# A nanobody at the surface of ribosomal protein bS6

The target is small ribosomal subunit protein bS6 from Candidatus Levybacteria.

Target sequence: MRKYQLTLVTKSSDSAKKKAIDSVKGMLKAAKIEKEEELGEKDLAYSIKRETKGFYTNYLFSADSLPAGFEKRLNADENVLRFLVIKL

Starting nanobody, numbered sequentially rather than by an antibody scheme: QVQLQESGGGLVQPGGSLRLSCAASGSLSDVNINGWYRQVPGKERELVATILSPSSISFADSARGRFTISRGNAKNTVYLQMNNLKPEDTAVYYCWSVDLRVGIPPTWGQGTQVTVSS

This is the structural model for those sequences.
């Protein structure tokens, strides 16, 4: 098992946030999510996908490896503004 | 875009301690991800520790229990306290920062040498 950190920036509306978080948790269903911290809504330095604010959530999780295409799927998700995956 | 400068490296005996500092050229936002990587020549950089908030701190297994990471009150400095140092901790230590308000890629410092030798 490897430990990972995902910092996720989503659109701030409740429905967009929920859709993005549900998609992430669906991709991580074989992983163990050890911690979830909502950092809340923050202003962005410039607009992303017409959003001027983003909602920040941080995950610590354990898995044997990242799911195939994990970052590609996050890049393609219309509700995800930015993300960073760190292999611990 | 901020610039990062590490300091605090040096030669220390096994079991000793060092405190590394990473000074940013400007204020770091409350959603910057900061951390430390280290590199032994001929190997890939490996994570040591990250900090996003006081409650979102992560360590590599090799550092857990021996190292701590924190930010200074002014939020323009990141510290790595390294205790009970071992020869295998010998490496160049790099500070890095990502500001997700602005975007990717990460900013890296130039590195500071830590040598643990009797």
């Amino acid at each position: 098992m490897r430990k990972y950190q995902l910092t996720l920036v989503t659109k701030s509306s409740d429905s967009a946030k929920k859709k993005a978080i549900d998609s992430v948790k669906g991709m991580l269903k074989a992983a163990k999510i050890e911690k979830e911290e909502e950092l809340g809504e923050k202003d962005l330095a410039y607009s992303i996908k017409r959003e001027t604010k983003g909602f920040y959530t941080n995950y610590l999780f354990s898995a044997d490896s990242l799911p195939a295409g994990f970052e590609k799927r996050l890049n393609a998700d219309e509700n995800v503004l930015r993300f960073l995956v760190i292999k611990l | 875009q901020v610039q990062l400068q590490e300091s605090g490296g040096g030669l220390v005996q096994p079991g000793g301690s060092l405190r590394l500092s990473c000074a940013a050229s400007g204020s770091l936002s409350d959603v910057n991800i900061n951390g430390w990587y280290r590199q032994v020549p001929g190997k890939e950089r490996e994570l040591v520790a990250t900090i996003l908030s006081p409650s979102s701190i992560s360590f590599a297994d090799s550092a857990r229990g021996r190292f701590t990471i924190s930010r200074g009150n002014a939020k323009n400095t990141v510290y790595l306290q390294m205790n009970n140092l071992k020869p295998e901790d010998t490496a160049v230590y790099y500070c890095w920062s990502v500001d997700l308000r602005v975007g990717i890629p990460p900013t890296w410092g130039q590195g500071t040498q830590v040598t643990v030798s009797s």

Every structure and binding effect described here is a computed prediction, and none has been measured.

## The CDR3 and CDR1 loops

The mutant V98K/V102P is predicted to bind worse than the starting design, our initial baseline. In that design's CDR3, Val98 rests against the target's Leu84, and Val102 makes a backbone hydrogen bond to the target's Arg82. The model cannot place the mutant with confidence, so its contacts are unknown. Lysine may put a charge where a greasy side chain belongs, and proline restricts the backbone and lacks an amide hydrogen.

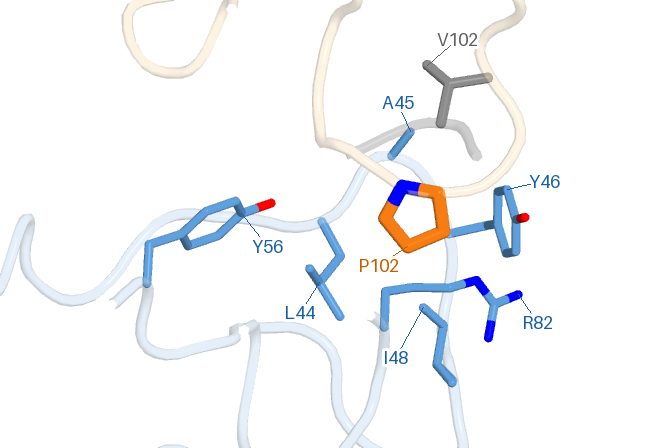
V102P near the target's Ala45, Tyr46 and Arg82, with the old side chain in gray, the new one in orange and target residues in blue. Here and below, any dashes link polar atoms that lie close in one sampled model; the text counts only contacts that most of the models share.

In CDR1, V31D/I33S is far less likely to bind, by the model. The baseline's Val31 lies against the target's Lys42 and Tyr56, while Ile33 covers the target's Thr7 and Leu84. Again no reliable bound structure emerges. Both replacements trade hydrocarbon for a polar group, which plausibly removes useful nonpolar packing, though their effects cannot be separated.

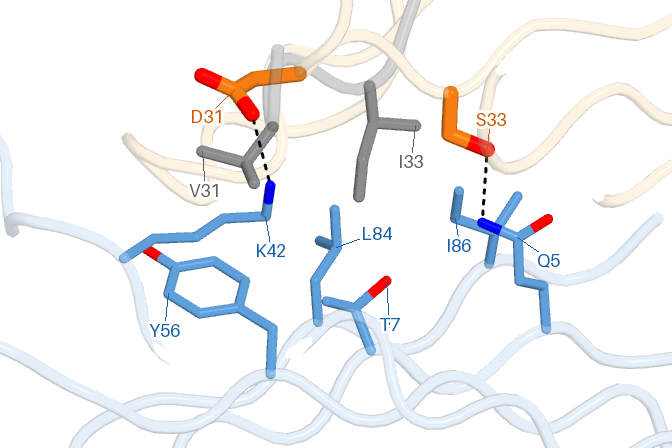
V31D and I33S with the target's Thr7, Lys42, Tyr56 and Leu84.

## CDR2 and the target's strands

L52I is expected to enhance affinity, and it becomes the baseline. This CDR2 residue meets the target's Leu39 and Asn58 both before and after the replacement, so the contacts alone do not explain the gain. Isoleucine is as hydrophobic as leucine but branches closer to the backbone, a shape that may sit better against these strands.

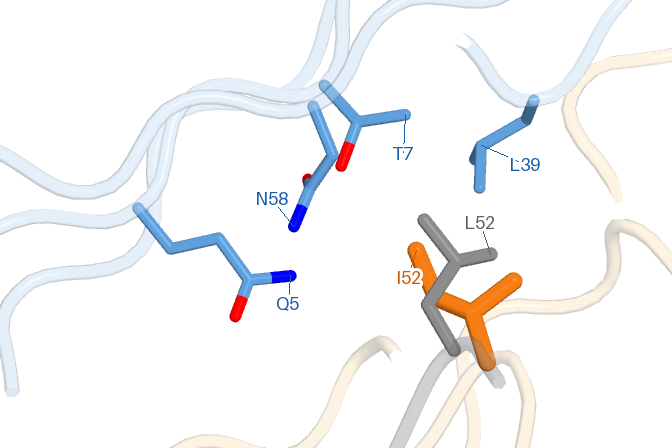
L52I beside the target's Gln5, Thr7, Leu39 and Asn58.

Further along CDR2, I57T is predicted to impair binding. Neither isoleucine nor threonine has a lasting contact with the target here, yet the nanobody's Arg101, over in CDR3, loses a backbone hydrogen bond to the target's Arg82. The effect is presumably indirect.

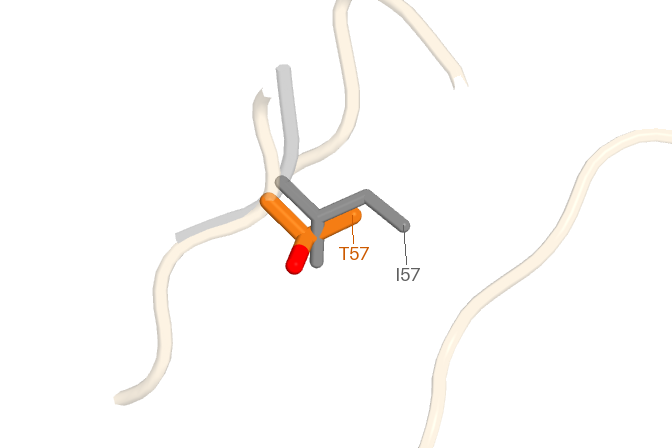
I57T, with no target residue close enough to be drawn.

The model rates I52L/F59L as less likely to bind. Restored leucine at 52 still meets the target's Leu39 and Asn58, while shrinking Phe59 in CDR2 removes a faint contact with the target's Leu88. Elsewhere, the nanobody's Ile33 and Leu100 lose their packing with the target's Leu84 and Val9, respectively. Undoing L52I could account for the decline, so the role of F59L is unclear. Ile52 stays.

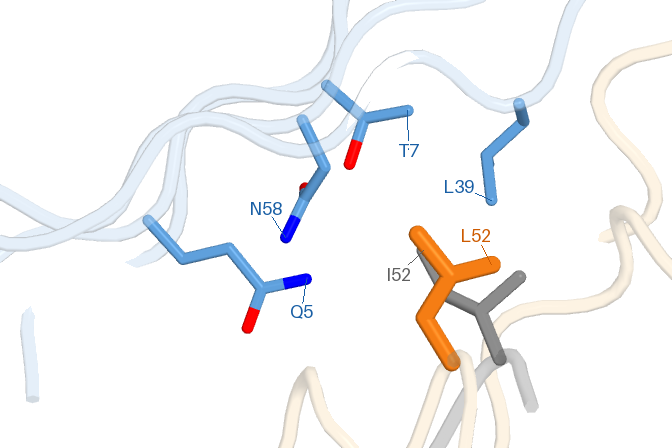
I52L among the target's Gln5, Thr7, Leu39 and Asn58.

I33V/S58G is predicted to improve binding, and both replacements join the baseline. Valine at 33 keeps isoleucine's nonpolar contacts with the target's Thr7 and Leu84. Glycine at 58, in CDR2, gives up serine's hydrogen bond to the target's Gln5 and its packing with Leu88, and now only grazes both.

Meanwhile, the nanobody's Ser56 settles against the target's Asn58 and hydrogen bonds to it, although the nanobody's Trp96 loses the target's Leu84. Smaller side chains may let CDR2 seat more closely, but neither replacement can be credited alone.

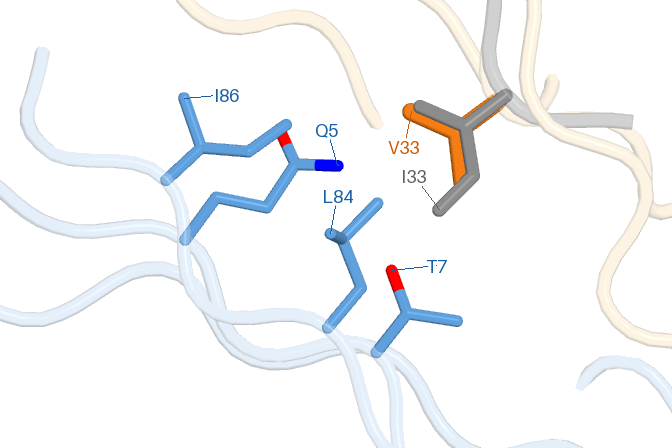
I33V with the target's Gln5, Thr7, Leu84 and Ile86.

With S55R/I57T, predicted binding is about the same, and the baseline stands. In CDR2, Ser55 hydrogen bonds to the target's Glu37. Arginine instead lies along that glutamate, forms a salt bridge with it and adds a backbone hydrogen bond to the target's Lys35. Residue 57 skims the target's Leu60 either way, and the nanobody's Ser56 loses its hold on the target's Asn58. The salt bridge may be offset by that loss or by I57T, which was unfavorable in an earlier baseline.

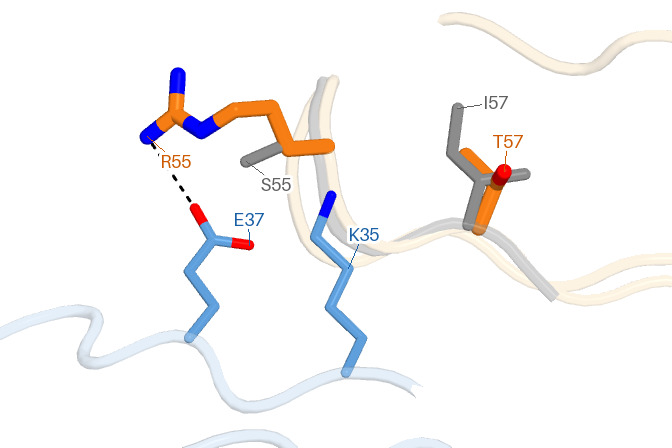
S55R and I57T with the target's Lys35 and Glu37.

I57E/W96Y is expected to reduce affinity. Trp96, at the base of CDR3, presses against the target's Ile86, which the smaller tyrosine hardly reaches. Glutamate at 57 brushes the target's Leu60 just as isoleucine does, and the nanobody's Ser56 no longer nestles against the target's Asn58. Thinner cover over Ile86 is one plausible cause, and the new charge at 57 is another.

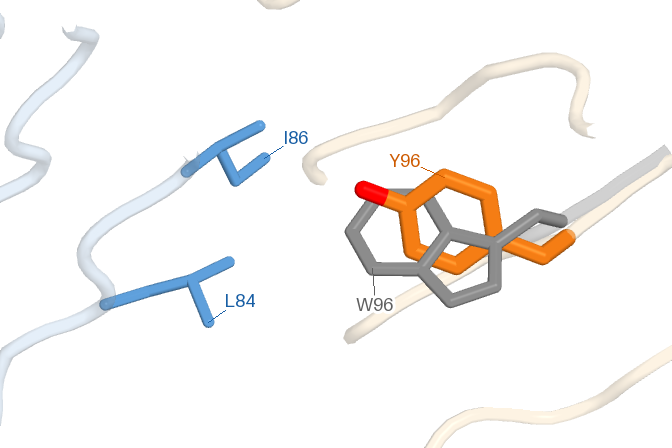
W96Y next to the target's Leu84 and Ile86.

## CDR3 between the strands and the Ala45 loop

The mutant L100M/R101Y is predicted to bind worse. The baseline's Leu100 fits among the target's Thr7, Val9, Tyr56 and Leu84, with backbone hydrogen bonds to Tyr56 and Arg82. Methionine keeps most of this, losing Val9 while gaining packing with Arg82 and Phe83.

The baseline's Arg101 pairs backbone to backbone with the target's Ala45 and also makes backbone hydrogen bonds to Tyr56 and Arg82. Tyrosine keeps only the bond to Arg82 and leans on the target's Asp43, Leu44 and Ala45. The new packing may not make up for the lost bonds, though either replacement could be responsible.

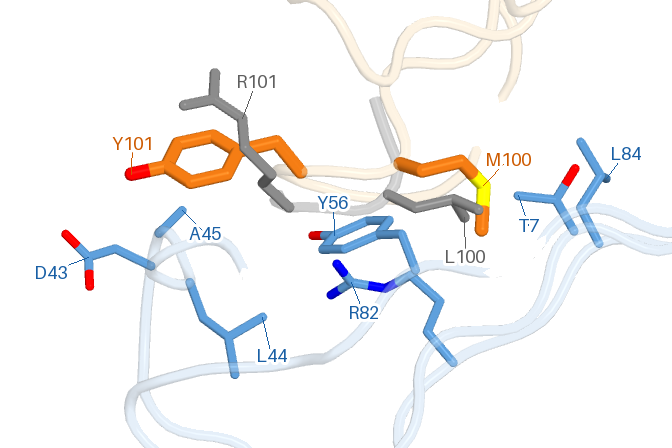
L100M and R101Y with the target's Thr7, Asp43, Leu44, Ala45, Tyr56, Arg82 and Leu84.

I57D/L100I is expected to reduce affinity sharply. Isoleucine at 100 stays within the same target patch but loses Val9 and the backbone hydrogen bonds to Tyr56 and Arg82. Aspartate at 57 trades a glancing contact with the target's Leu60 for one with Lys35. The disturbance spreads, as the nanobody's Val33, Leu47 and Thr50 let go of the target's Thr7, Ile86 and Gln5, respectively. Branching near the backbone may suit position 100 poorly, although the aspartate could share the blame.

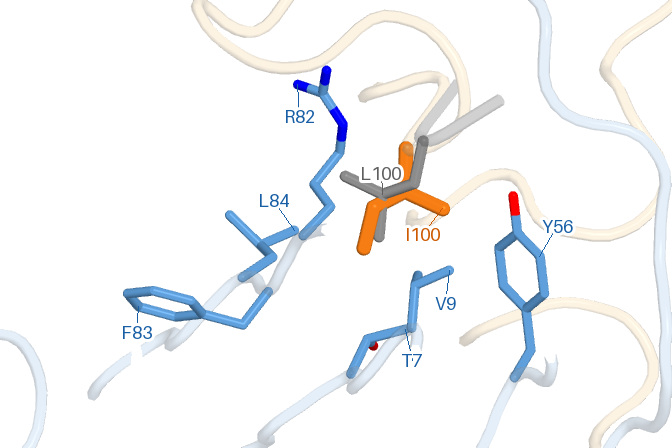
L100I among the target's Thr7, Val9, Tyr56, Arg82 and Leu84.

V102I leaves predicted affinity essentially unchanged and is not adopted. Like valine, isoleucine rests on the target's Ala45 and makes a backbone hydrogen bond to Arg82. It adds another to the target's Tyr46, with no evident benefit.

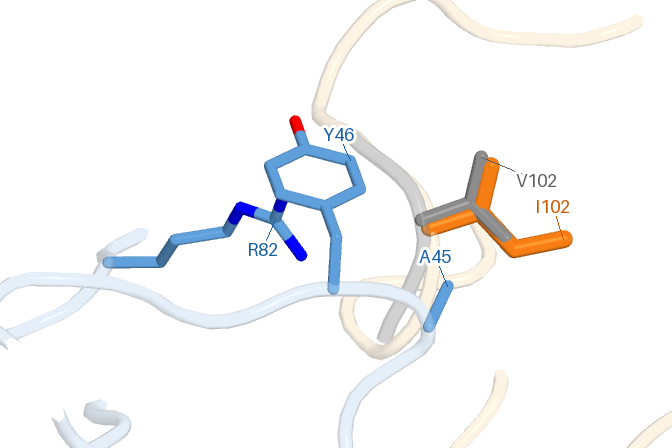
V102I beside the target's Ala45, Tyr46 and Arg82.

By the model, S55N/V102T is about as likely to bind as the baseline, which is retained. Asparagine at 55 swaps serine's hydrogen bond to the target's Glu37 for a backbone one to Lys35. Threonine at 102 keeps valine's contacts and adds a backbone bond to the target's Tyr46, while the nanobody's Leu100 loses its bond to the target's Tyr56. Position 102 seems to accept polar and nonpolar side chains of this branched shape.

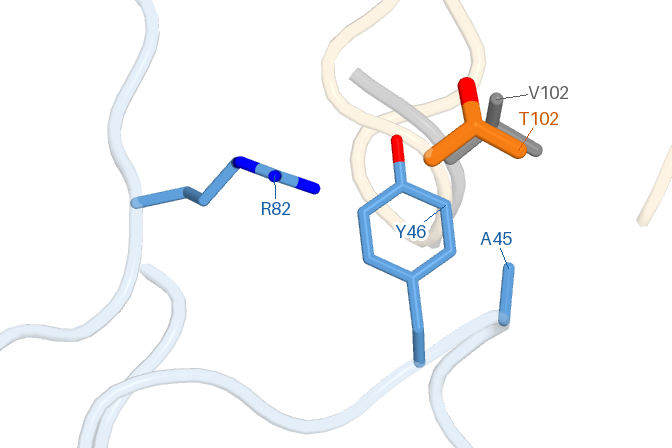
V102T beside the target's Ala45, Tyr46 and Arg82.

On its own, L100F is predicted to impair binding. The ring keeps leucine's packing partners and also reaches the target's Phe83, and the nanobody's Ile104 comes against the target's Arg82. However, residues 100 and 101 of the nanobody both lose their backbone hydrogen bonds to the target's Tyr56. The extra bulk probably nudges the loop out of position.

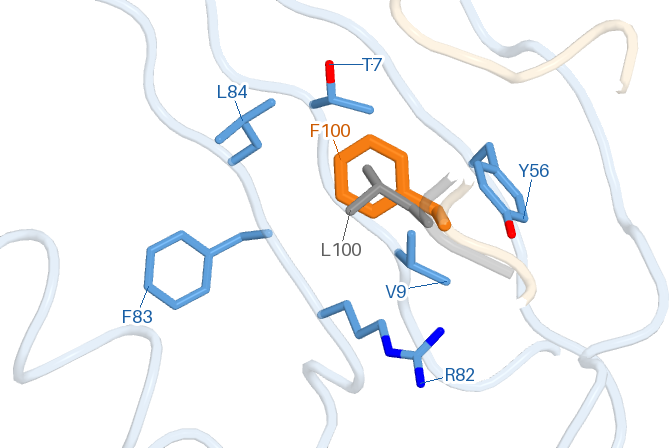
L100F among the target's Thr7, Val9, Tyr56, Arg82, Phe83 and Leu84.

R101Y/G103E is less likely to bind, according to the model. Where Gly103 only grazes the target's Arg82, glutamate forms a salt bridge with it. Tyrosine at 101 lies against the target's Leu44, Ala45 and Tyr56 but makes none of arginine's backbone hydrogen bonds. The nanobody's Leu100 and Val102 also lose backbone bonds, to the target's Tyr56 and Arg82 respectively, and its Val98 leaves the target's Leu84. A matched charge pair apparently cannot compensate for this wider loosening of CDR3.

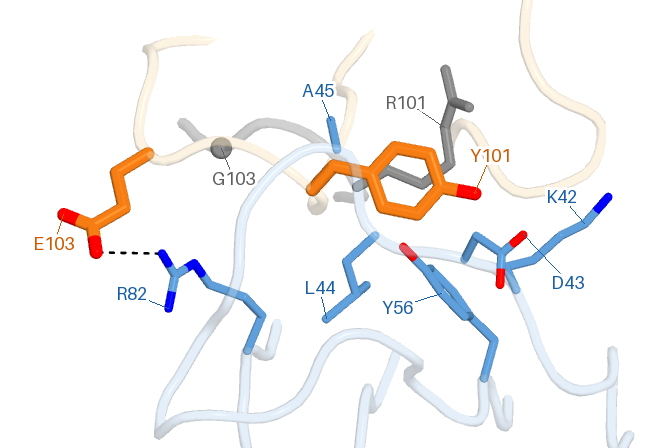
R101Y and G103E with the target's Leu44, Ala45, Tyr56 and Arg82.

D30T/R101Y is predicted to bind far worse. In CDR1, Asp30 forms a salt bridge with the target's Lys42, whereas neutral threonine finds no steady partner. Tyr101 again replaces backbone hydrogen bonds with packing, here against the target's Leu44, Ala45 and Tyr46, and the nanobody's residues 100 and 102 lose the same bonds as in the previous mutant. The steeper decline suggests that the Asp30 salt bridge matters, though neither replacement is tested alone.

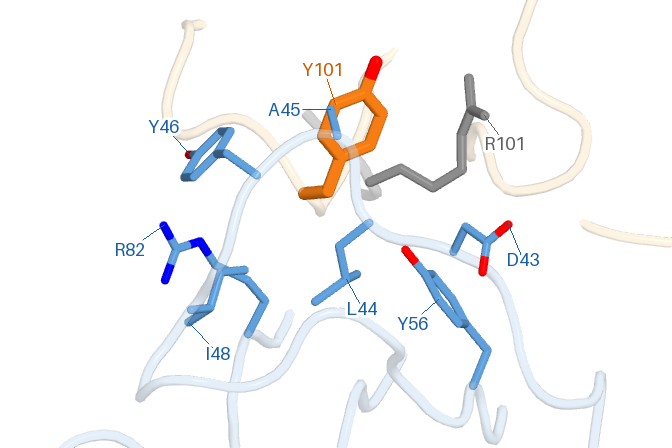
R101Y near the target's Leu44, Ala45, Tyr46, Tyr56 and Arg82.

The single replacement L100T is expected to reduce affinity. Threonine preserves the backbone hydrogen bonds to the target's Tyr56 and Arg82 and still touches Tyr56, but falls short of Thr7, Val9 and Leu84. Taken with L100F, this suggests that the site needs a side chain large enough to cover the patch, yet small enough to leave the backbone in place.

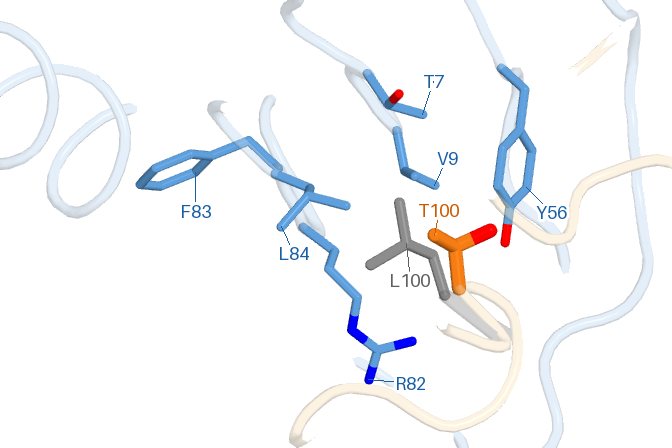
L100T with the target's Thr7, Val9, Tyr56, Arg82 and Leu84.

V102I/I104T is predicted to bind better and becomes the baseline. Ile102 keeps valine's backbone hydrogen bond to the target's Arg82 and adds one to Tyr46, but no longer rests on Ala45. At 104, also in CDR3, isoleucine skims the target's Phe83, and threonine skims both Phe83 and Arg82. The nanobody's Ile52 and Leu100 gain packing with the target's Thr7 and Arg82, respectively, while its Ser55 loses the bond to the target's Glu37.

Because V102I alone makes no clear difference, the gain appears to need I104T, by itself or in combination. A smaller, polar residue may suit this lightly contacted spot, though its own contacts explain little.

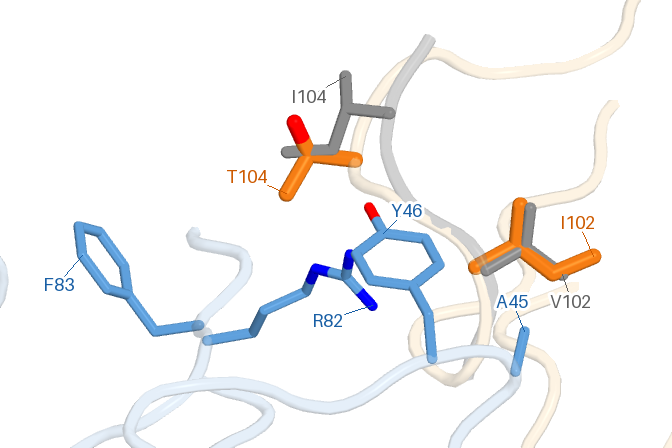
V102I and I104T with the target's Ala45, Tyr46, Arg82 and Phe83.

## CDR2 beside Gln5 and Leu88

G58I is predicted to impair binding severely, so glycine stays. Isoleucine presses against the target's Gln5, Leu60 and Leu88, where glycine makes only faint contact, and the nanobody's Asp61 gains a salt bridge with the target's Lys3. But the nanobody's Thr50 leaves the target's Ile86, and its Ser53 and Ser56 each lose a hydrogen bond to the target's Glu37. The large side chain seems to act as a wedge, gaining local contact while displacing the rest of CDR2.

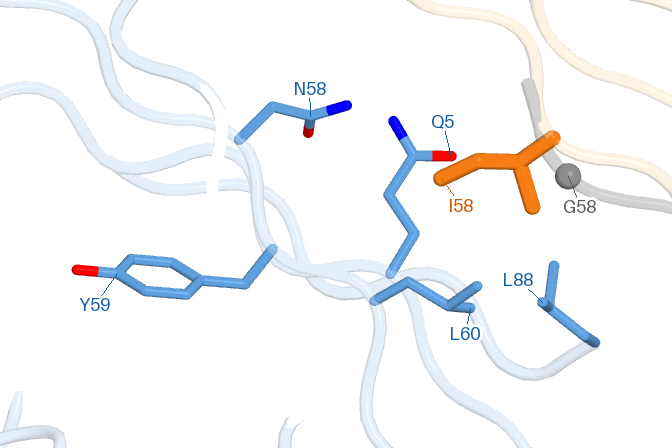
G58I among the target's Gln5, Asn58, Leu60 and Leu88.

## The whole interface

The best design carries I33V/L52I/S58G/V102I/I104T. It is predicted to bind far better than the starting nanobody, and the model is confident in its interface.

Final sequence: QVQLQESGGGLVQPGGSLRLSCAASGSLSDVNVNGWYRQVPGKERELVATIISPSSIGFADSARGRFTISRGNAKNTVYLQMNNLKPEDTAVYYCWSVDLRIGTPPTWGQGTQVTVSS

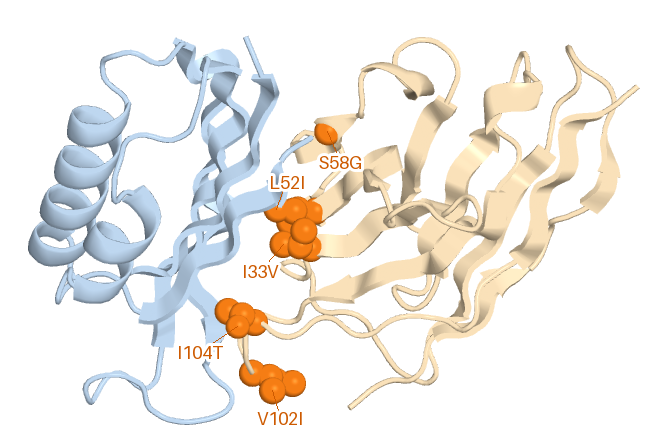
The final complex, with the target in pale blue, the nanobody in pale orange and the side chains that differ from the start as orange spheres.

The predictions favor closely fitted nonpolar side chains over the target's strands. Leu100 covers the target's Thr7, Val9, Tyr56 and Leu84, and both phenylalanine and threonine fare worse there. Ile52, preferred to leucine, meets the target's Thr7, Leu39 and Asn58. The nanobody's Val31, Val33, Leu47, Trp96 and Val98 extend this surface from the target's Tyr56 across Leu84 and Ile86 to Leu88.

Polar contacts surround that core. The favored design has an acidic residue at 30 for the target's Lys42, Thr50 for the target's Gln5, and serines at 53 and 56 for the target's Glu37. In CDR3, Arg101 and Ile102 support backbone hydrogen bonds to the target's Ala45, Tyr46, Tyr56 and Arg82. Positions 55 and 102 appear to allow some variety, and threonine is favored at 104 alongside Ile102.

The predictions argue against bulk at 58 and, less firmly because the replacements come in pairs, against polar residues at 31 and 33, lysine at 98, tyrosine at 96 or 101, proline at 102 and acids at 57. Above all, they discourage gaining packing or a salt bridge at the expense of the hydrogen bonds that hold CDR2 and CDR3 against the target.